# Swaps in a minibinder against a DUF6968 protein

The target is a DUF6968 domain-containing protein from Pseudonocardiaceae.

Target sequence: MDEHFPTEVVASRKLVGPNGPITVSIGRPRPFDETDPEGDHHCPVRIEGLEEDPVDLSVAGVDSLQALILALGAIGDRVGSARQDLSFLGRPELGLLASQRVSPESTVLSVRMSTA

Starting binder sequence: MSKEKKEKAKKTLYEAVEEIAKKKGMKPDDVVDVIMSQIPKDPDNLEELIKRVFKEKKEYIEEIGRSGAQGANLIAQEVNQIWLEEQ

Predicted starting complex, target first:
Amino acid sequence: MDEHFPTEVVASRKLVGPNGPITVSIGRPRPFDETDPEGDHHCPVRIEGLEEDPVDLSVAGVDSLQALILALGAIGDRVGSARQDLSFLGRPELGLLASQRVSPESTVLSVRMSTA
Amino acid sequence: MSKEKKEKAKKTLYEAVEEIAKKKGMKPDDVVDVIMSQIPKDPDNLEELIKRVFKEKKEYIEEIGRSGAQGANLIAQEVNQIWLEEQ
Repeated sequence: MDEHFPTEVVASRKLVGPNGPITVSIGRPRPFDETDPEGDHHCPVRIEGLEEDPVDLSVAGVDSLQALILALGAIGDRVGSARQDLSFLGRPELGLLASQRVSPESTVLSVRMSTA
Repeated sequence: MSKEKKEKAKKTLYEAVEEIAKKKGMKPDDVVDVIMSQIPKDPDNLEELIKRVFKEKKEYIEEIGRSGAQGANLIAQEVNQIWLEEQ
């Protein structure tokens, strides 16, 4: 296991790209200071198969929920920026969040996904 | 980007964030790690991008982020935005 990615994956998604499978893994958010469980958190993300080397992100938040939500946004942004023809379950809709910063303090996260 | 340039950029970033990080209760190294993880493809001019962000946006960074976490994400976003616009 790479020292930058935790062993506990709490969610994942597999995509299919032009160069083979892509795996997105989200690790459990953890406080930066383990002695302060109410403090700021970071959420690790690993994306394999998208770029030549694995992508390892650390996304911060004021608590575990914010770190997780913003990590989902960072995943969508990183995958989208690769500009590859990707699919999820045979469809081009990847079900990943898109983020748009609307002010210094505010970001809108949106997703379109099939619920049928 | 060379190891020498990356290390210099990390040092410059550390010095830029040190006071802000401590004031907001975070270790400067943790803030640096968050920011560096979010900068794709380690641009060759990373040190200059970091200096530019802090020169142009210092008060914004210090006053808007209510926690070190928000500040770290914001800095990474600003660096990435400038780099992408220059591609």

All structures and outcomes here are computed predictions, and none has been confirmed by experiment.

## S37D and Y60F

The first mutant swaps binder S to D at position 37 and Y to F at position 60. S37 touches target L57 and S58, hydrogen bonding to the S58 backbone, while Y60 rests on target P104.

It scores below the starting design, which remains the current lead. No reliable pose emerges, but a charged aspartate may fit poorly against the target strand.

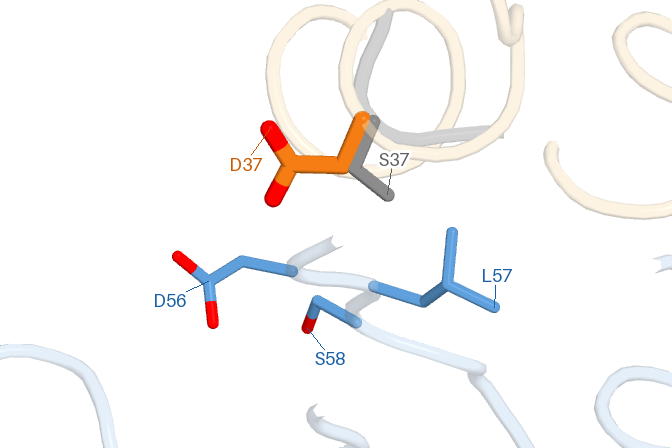
The S to D swap at binder position 37 near target D56, L57 and S58, with the old side chain gray, the new one orange and target residues blue. These views use one predicted model apiece and draw its polar contacts as dashes; some don't hold up in repeat predictions, and the text doesn't count them.

## D30I and N73V

Binder D becomes I at position 30, and N becomes V at position 73. D30 lies against target F32, and N73 touches target A60 and hydrogen bonds to its backbone.

Computed binding goes down, and the binder's placement is uncertain. Valine cannot make the asparagine's side-chain hydrogen bond, which may contribute.

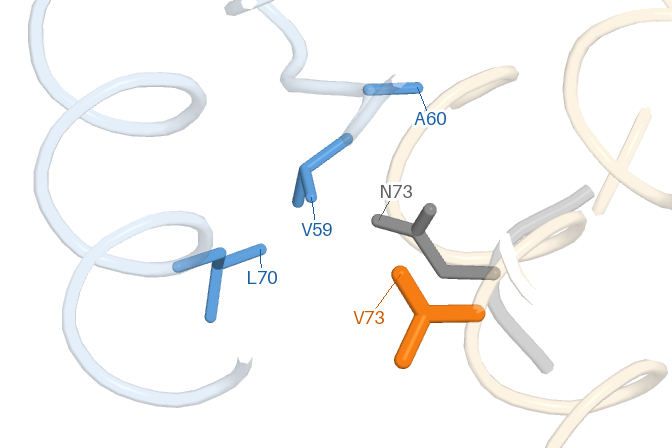
N to V at binder position 73, overlaid on the earlier pose, with target V59, A60 and L70.

## A69I and E78R

The swaps are A to I at position 69 and E to R at position 78. Binder A69 nestles against target D40, A60 and G61, its backbone hydrogen bonded to D40. Binder E78 forms a salt bridge with target R101.

This mutant is predicted to bind more weakly and has no dependable pose. Isoleucine may crowd the alanine's site, and arginine could repel target R101.

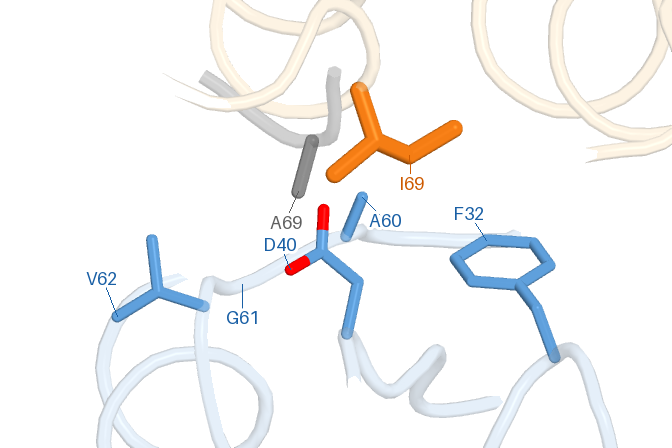
A to I at binder position 69, with target D40, A60 and G61.

## S37H, I64Y, A69N and L74D

This mutant changes S to H at position 37, I to Y at position 64, A to N at position 69 and L to D at position 74. Binder S37 and A69 hold the target's S58 and D40 regions, I64 contacts target P104 and E105, and L74 only grazes target R101.

It scores far below the current lead, without a clear pose. Three side chains grow at once, so crowding is plausible.

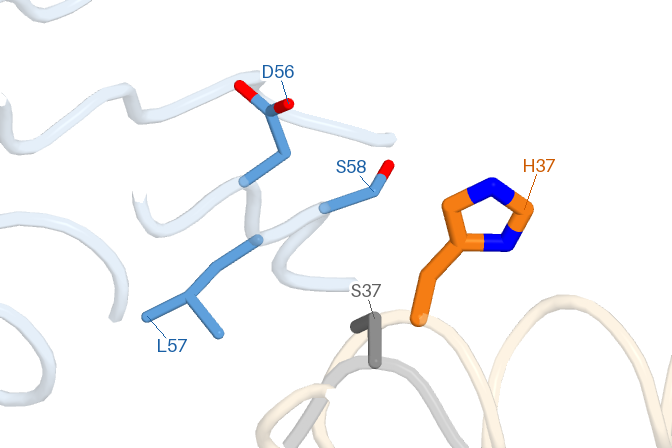
S to H at binder position 37, with target D56, L57 and S58.

## D30N and A69T

Here D becomes N at position 30, beside target F32, and A becomes T at position 69, against target D40, A60 and G61.

Computed binding drops sharply, and no pose is trustworthy. Even threonine's small branch may be too much at position 69, though the swap at position 30 could share responsibility.

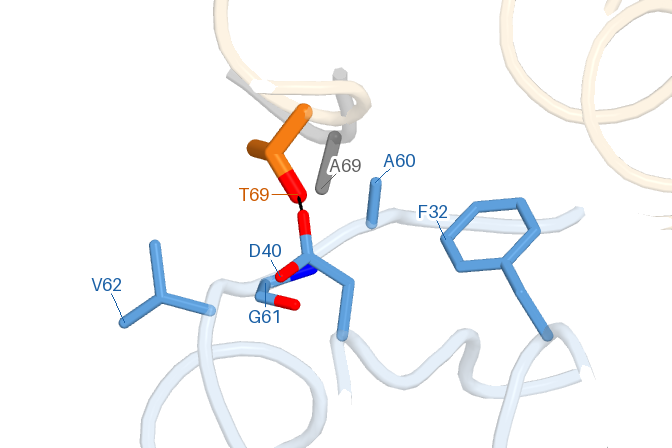
A to T at binder position 69, with target D40, A60 and G61.

## S37K and Q77V

Binder S changes to K at position 37, and Q to V at position 77. The serine hydrogen bonds to the target S58 backbone, and the glutamine to target R101.

Predicted binding is much weaker, with the placement unresolved. Both original hydrogen bonds are probably at risk.

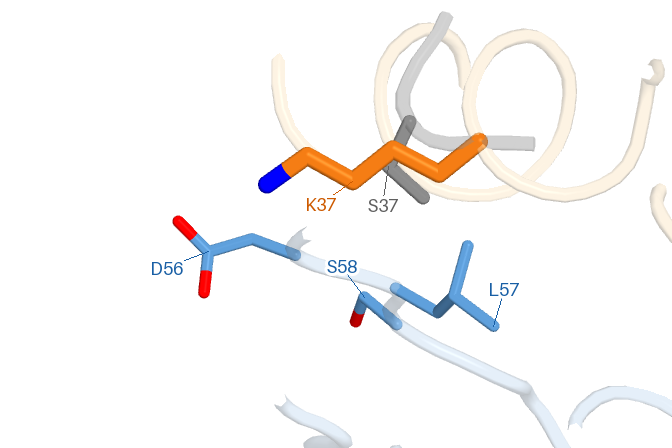
S to K at binder position 37, with target D56, L57 and S58.

## S37V, Q38F, I64A and N73I

The swaps are S to V at position 37, Q to F at position 38, I to A at position 64 and N to I at position 73. Binder S37 and Q38 hydrogen bond to the target backbone at S58, and N73 does so at A60. I64 touches target P104 and E105.

The mutant falls far below the current lead and lacks a settled pose. Replacing three polar groups with hydrocarbon likely leaves the target strand's backbone without partners.

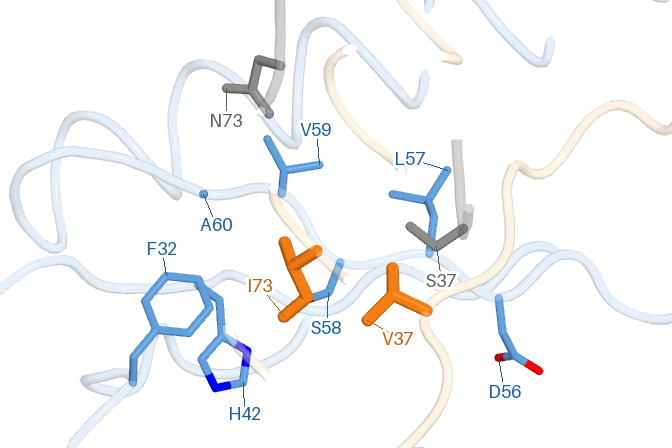
S to V at binder position 37 and N to I at position 73, with target L57, S58, V59 and A60.

## V34A, K41L, Q70E and E78F

This mutant takes V to A at position 34, K to L at position 41, Q to E at position 70 and E to F at position 78. Binder V34 touches target F32 and A60, K41 has no stable contact, Q70 meets target V62, and E78 pairs with target R101.

It is predicted to bind much more tightly and becomes the current lead, carrying all four swaps forward. The pose shifts: L41 reaches target S81, F78 lies on target P104, E70 stays with target V62, and A34 just brushes target S58 and A60. Binder Q38 loses its hydrogen bond, N73 loses its packing on target A60, and binder K6 approaches the like-charged target R78. A smaller residue 34 may let the binder reseat while the new hydrophobic side chains add contact, but no swap is isolated.

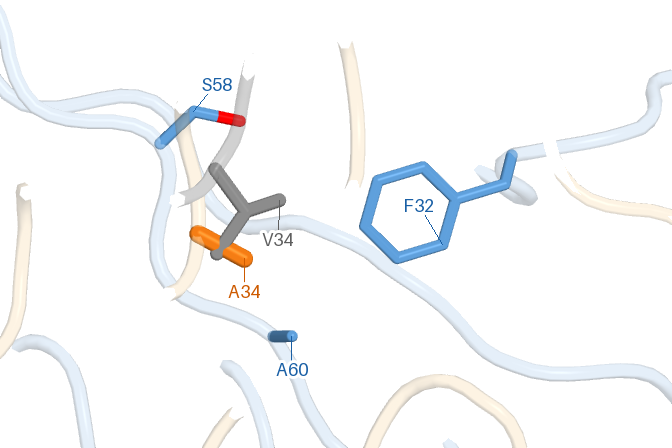
V to A at binder position 34, with target F32, S58 and A60.

## M26L, S37N, P40W and G68K

The swaps are M to L at position 26, S to N at position 37, P to W at position 40 and G to K at position 68. Binder M26 touches target F32, and S37 meets target L57 and S58. P40 sits on target D77 and R78, with a backbone hydrogen bond to S81, and the G68 backbone bonds to target D40.

Computed binding goes down steeply, leaving no credible pose. Replacing proline and glycine could disturb the local backbone as well as add bulk.

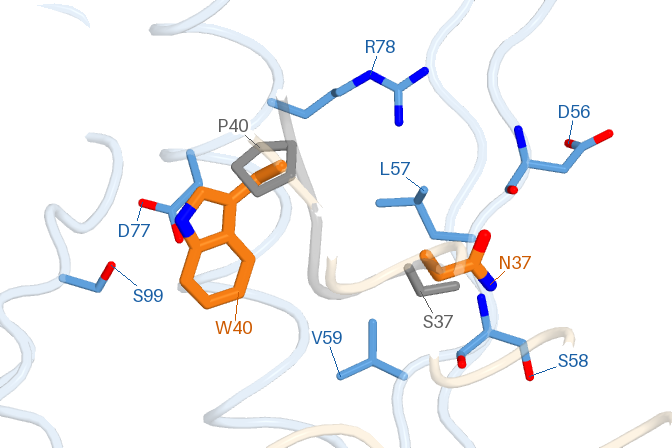
P to W at binder position 40 and S to N at position 37, overlaid on the earlier pose, with target L57, S58, D77 and R78.

## A34R and Q81E

Binder A becomes R at position 34, and Q becomes E at position 81. A34 skims target S58 and A60, while Q81 lies against target R101.

The mutant scores well below the current lead, and its pose is uncertain. Glutamate could in principle pair with target R101, but arginine may be too large for position 34.

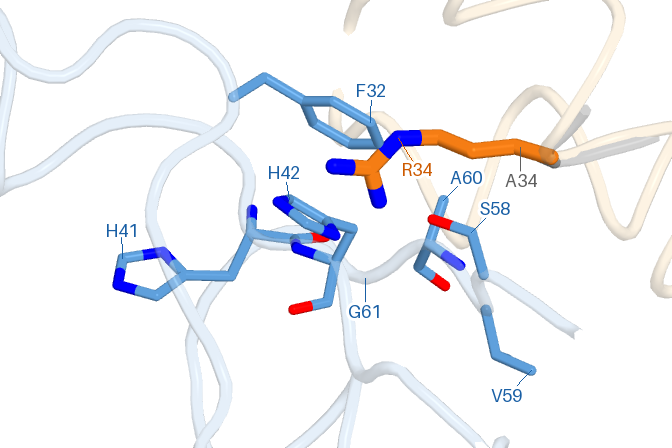
A to R at binder position 34, overlaid on the earlier pose, with target F32, S58 and A60.

## Q38W and S67R

Here Q changes to W at position 38, and S to R at position 67. Binder Q38 lightly touches target V59, L70 and A74, and S67 hydrogen bonds to target D40.

It is predicted to bind far more weakly, with no reliable placement. Tryptophan may not fit, and arginine may be too long to reproduce the serine's bond despite its complementary charge.

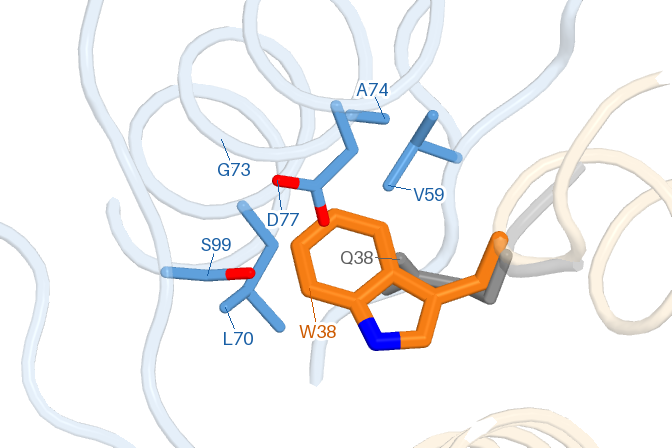
Q to W at binder position 38, with target V59, L70 and A74.

## L41W and I64V

The swaps are L to W at position 41 and I to V at position 64. Binder L41 contacts target S81, while I64 has no steady partner in this pose.

Computed binding goes up, and both swaps carry forward in the new lead. W41 keeps the contact with target S81, V64 meets target E105, and binder K6 is no longer close to target R78. Broader packing and less repulsion may both help.

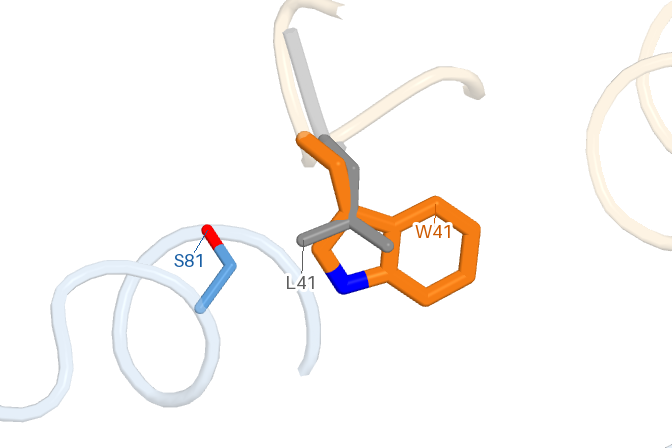
L to W at binder position 41, with target S81.

## A34V, S37V, P40E and L74R

This mutant changes A to V at position 34, S to V at position 37, P to E at position 40 and L to R at position 74. Binder A34 and S37 face the target strand around S58, P40 contacts target D77, R78 and S81, and L74 rests on target P104 and E105.

It scores far below the current lead and has no well-defined pose. The valines may crowd the strand, while the new charges could disrupt packing.

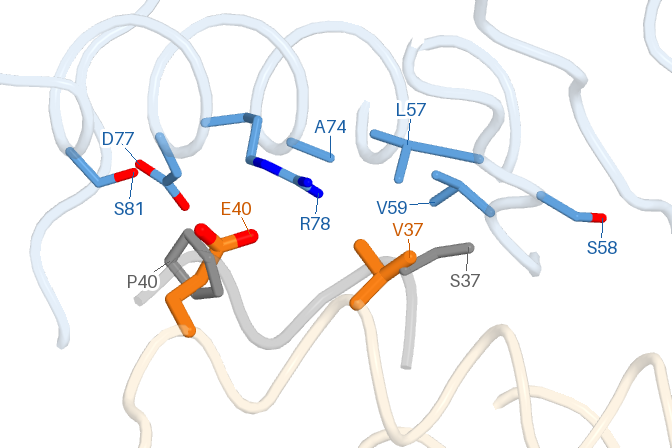
S to V at binder position 37 and P to E at position 40, with target L57, S58, D77, R78 and S81.

## W41K and F78E

Two starting residues return: W to K at position 41 and F to E at position 78. Binder W41 touches target S81, and F78 touches target P104.

Predicted binding is much weaker. Neither new residue holds a contact, so the original salt bridge to target R101 does not return. Binder Y60 and V64 also lose target E105, and N73 loses its bond to target A60. The two aromatic residues, as a pair, appear to steady the wider interface.

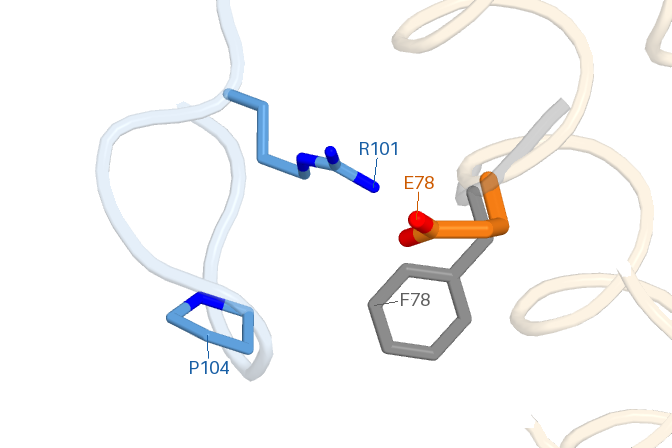
F to E at binder position 78, with target R101 and P104.

## Y60Q, E70L, Q77K and I82F

The swaps are Y to Q at position 60, E to L at position 70, Q to K at position 77 and I to F at position 82. Binder Y60 packs and hydrogen bonds with target E105, and E70 touches target V62. Q77 lies on target R101 and bonds to it through the backbone, while I82 has no lasting contact.

Computed binding falls a long way, and the pose is unresolved. Lysine near target R101 and the loss of the tyrosine ring are both plausible causes.

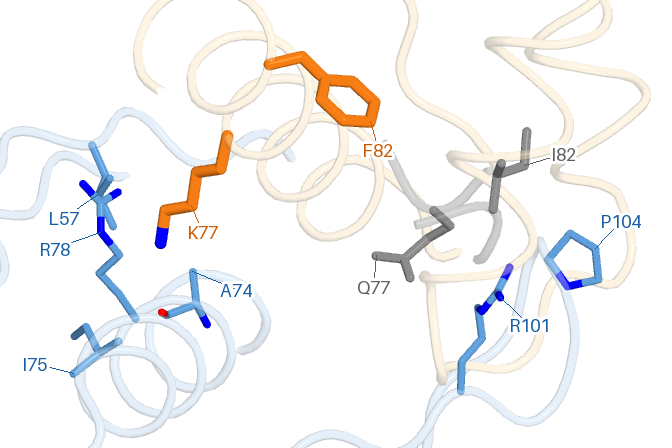
Q to K at binder position 77 and I to F at position 82, overlaid on the earlier pose, with target R78, R101 and P104.

## M26V and Y60H

Binder M becomes V at position 26, against target F32, and Y becomes H at position 60, where the tyrosine packs and hydrogen bonds with target E105.

This mutant scores below the current lead. V26 still touches target F32, and H60 keeps the hydrogen bond but not the packing. Binder Q77 gains target P104, while W41 loses target S81 and V64 loses target E105. The smaller side chains may support the interface less well.

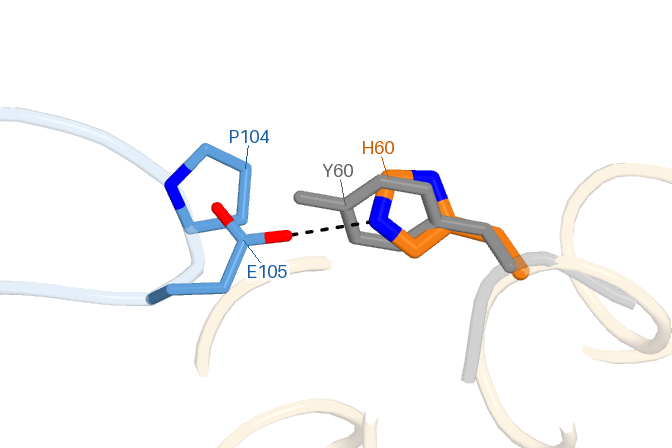
Y to H at binder position 60, with target P104 and E105.

## A69F and F78L

The swaps are A to F at position 69 and F to L at position 78. Binder A69 sits against target D40, A60 and G61, and F78 against target P104.

The mutant is predicted to bind much more weakly and finds no convincing pose. Phenylalanine probably overfills position 69, and leucine may cover target P104 less well.

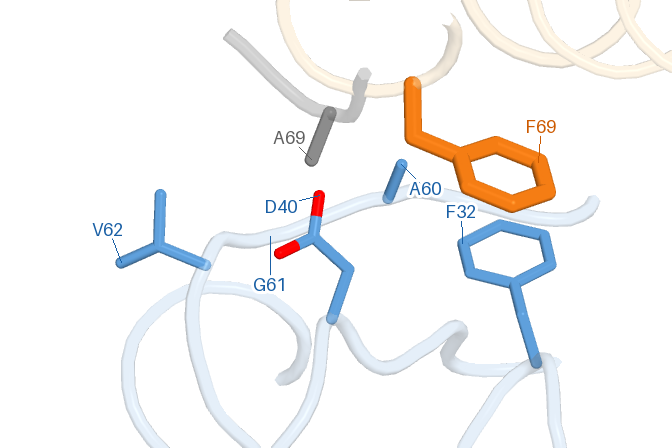
A to F at binder position 69, with target D40, A60 and G61.

## The final design

The best design is the mutant that introduces W41 and V64, and it also carries A34, E70 and F78. It scores far above the start, and its interface is predicted with confidence.

Final binder sequence: MSKEKKEKAKKTLYEAVEEIAKKKGMKPDDVVDAIMSQIPWDPDNLEELIKRVFKEKKEYIEEVGRSGAEGANLIAQFVNQIWLEEQ

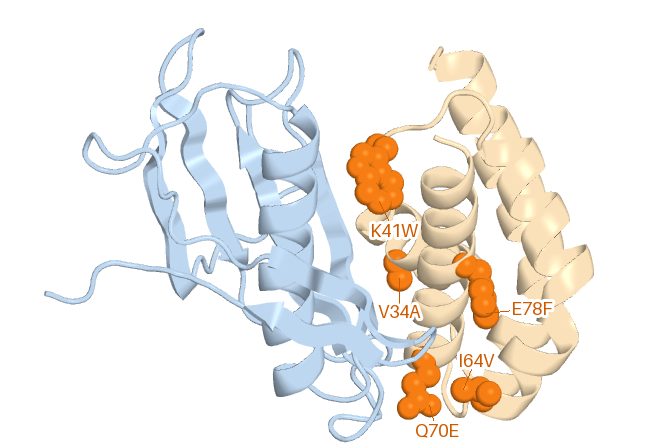
The final complex, with the target pale blue, the binder pale orange and side chains that differ from the start as orange spheres.

## What the target wants

The predictions favor a closely fitting center. Binder S37 and N73 offer short polar side chains to the target backbone at S58 and A60. Binder S67, G68 and A69 hydrogen bond to target D40, and alanine at position 34 leaves room beside the target strand.

Around this center, the predictions favor hydrophobic and aromatic packing: binder M26 on target F32, P40 and W41 on the target helix from D77 to S81, and Y60, V64, L74 and F78 on the target's P104 and E105 loop. Binder glutamines 77 and 81 supply neutral polar contact with target R101, while D30 and E70 touch target F32 and V62.

The predictions disfavor larger residues at binder positions 34, 37 and 69, hydrocarbon at position 73, positive charge facing target R101, and a return to charged residues at positions 41 and 78. Every mutant combines several swaps, so each single-position preference remains an inference.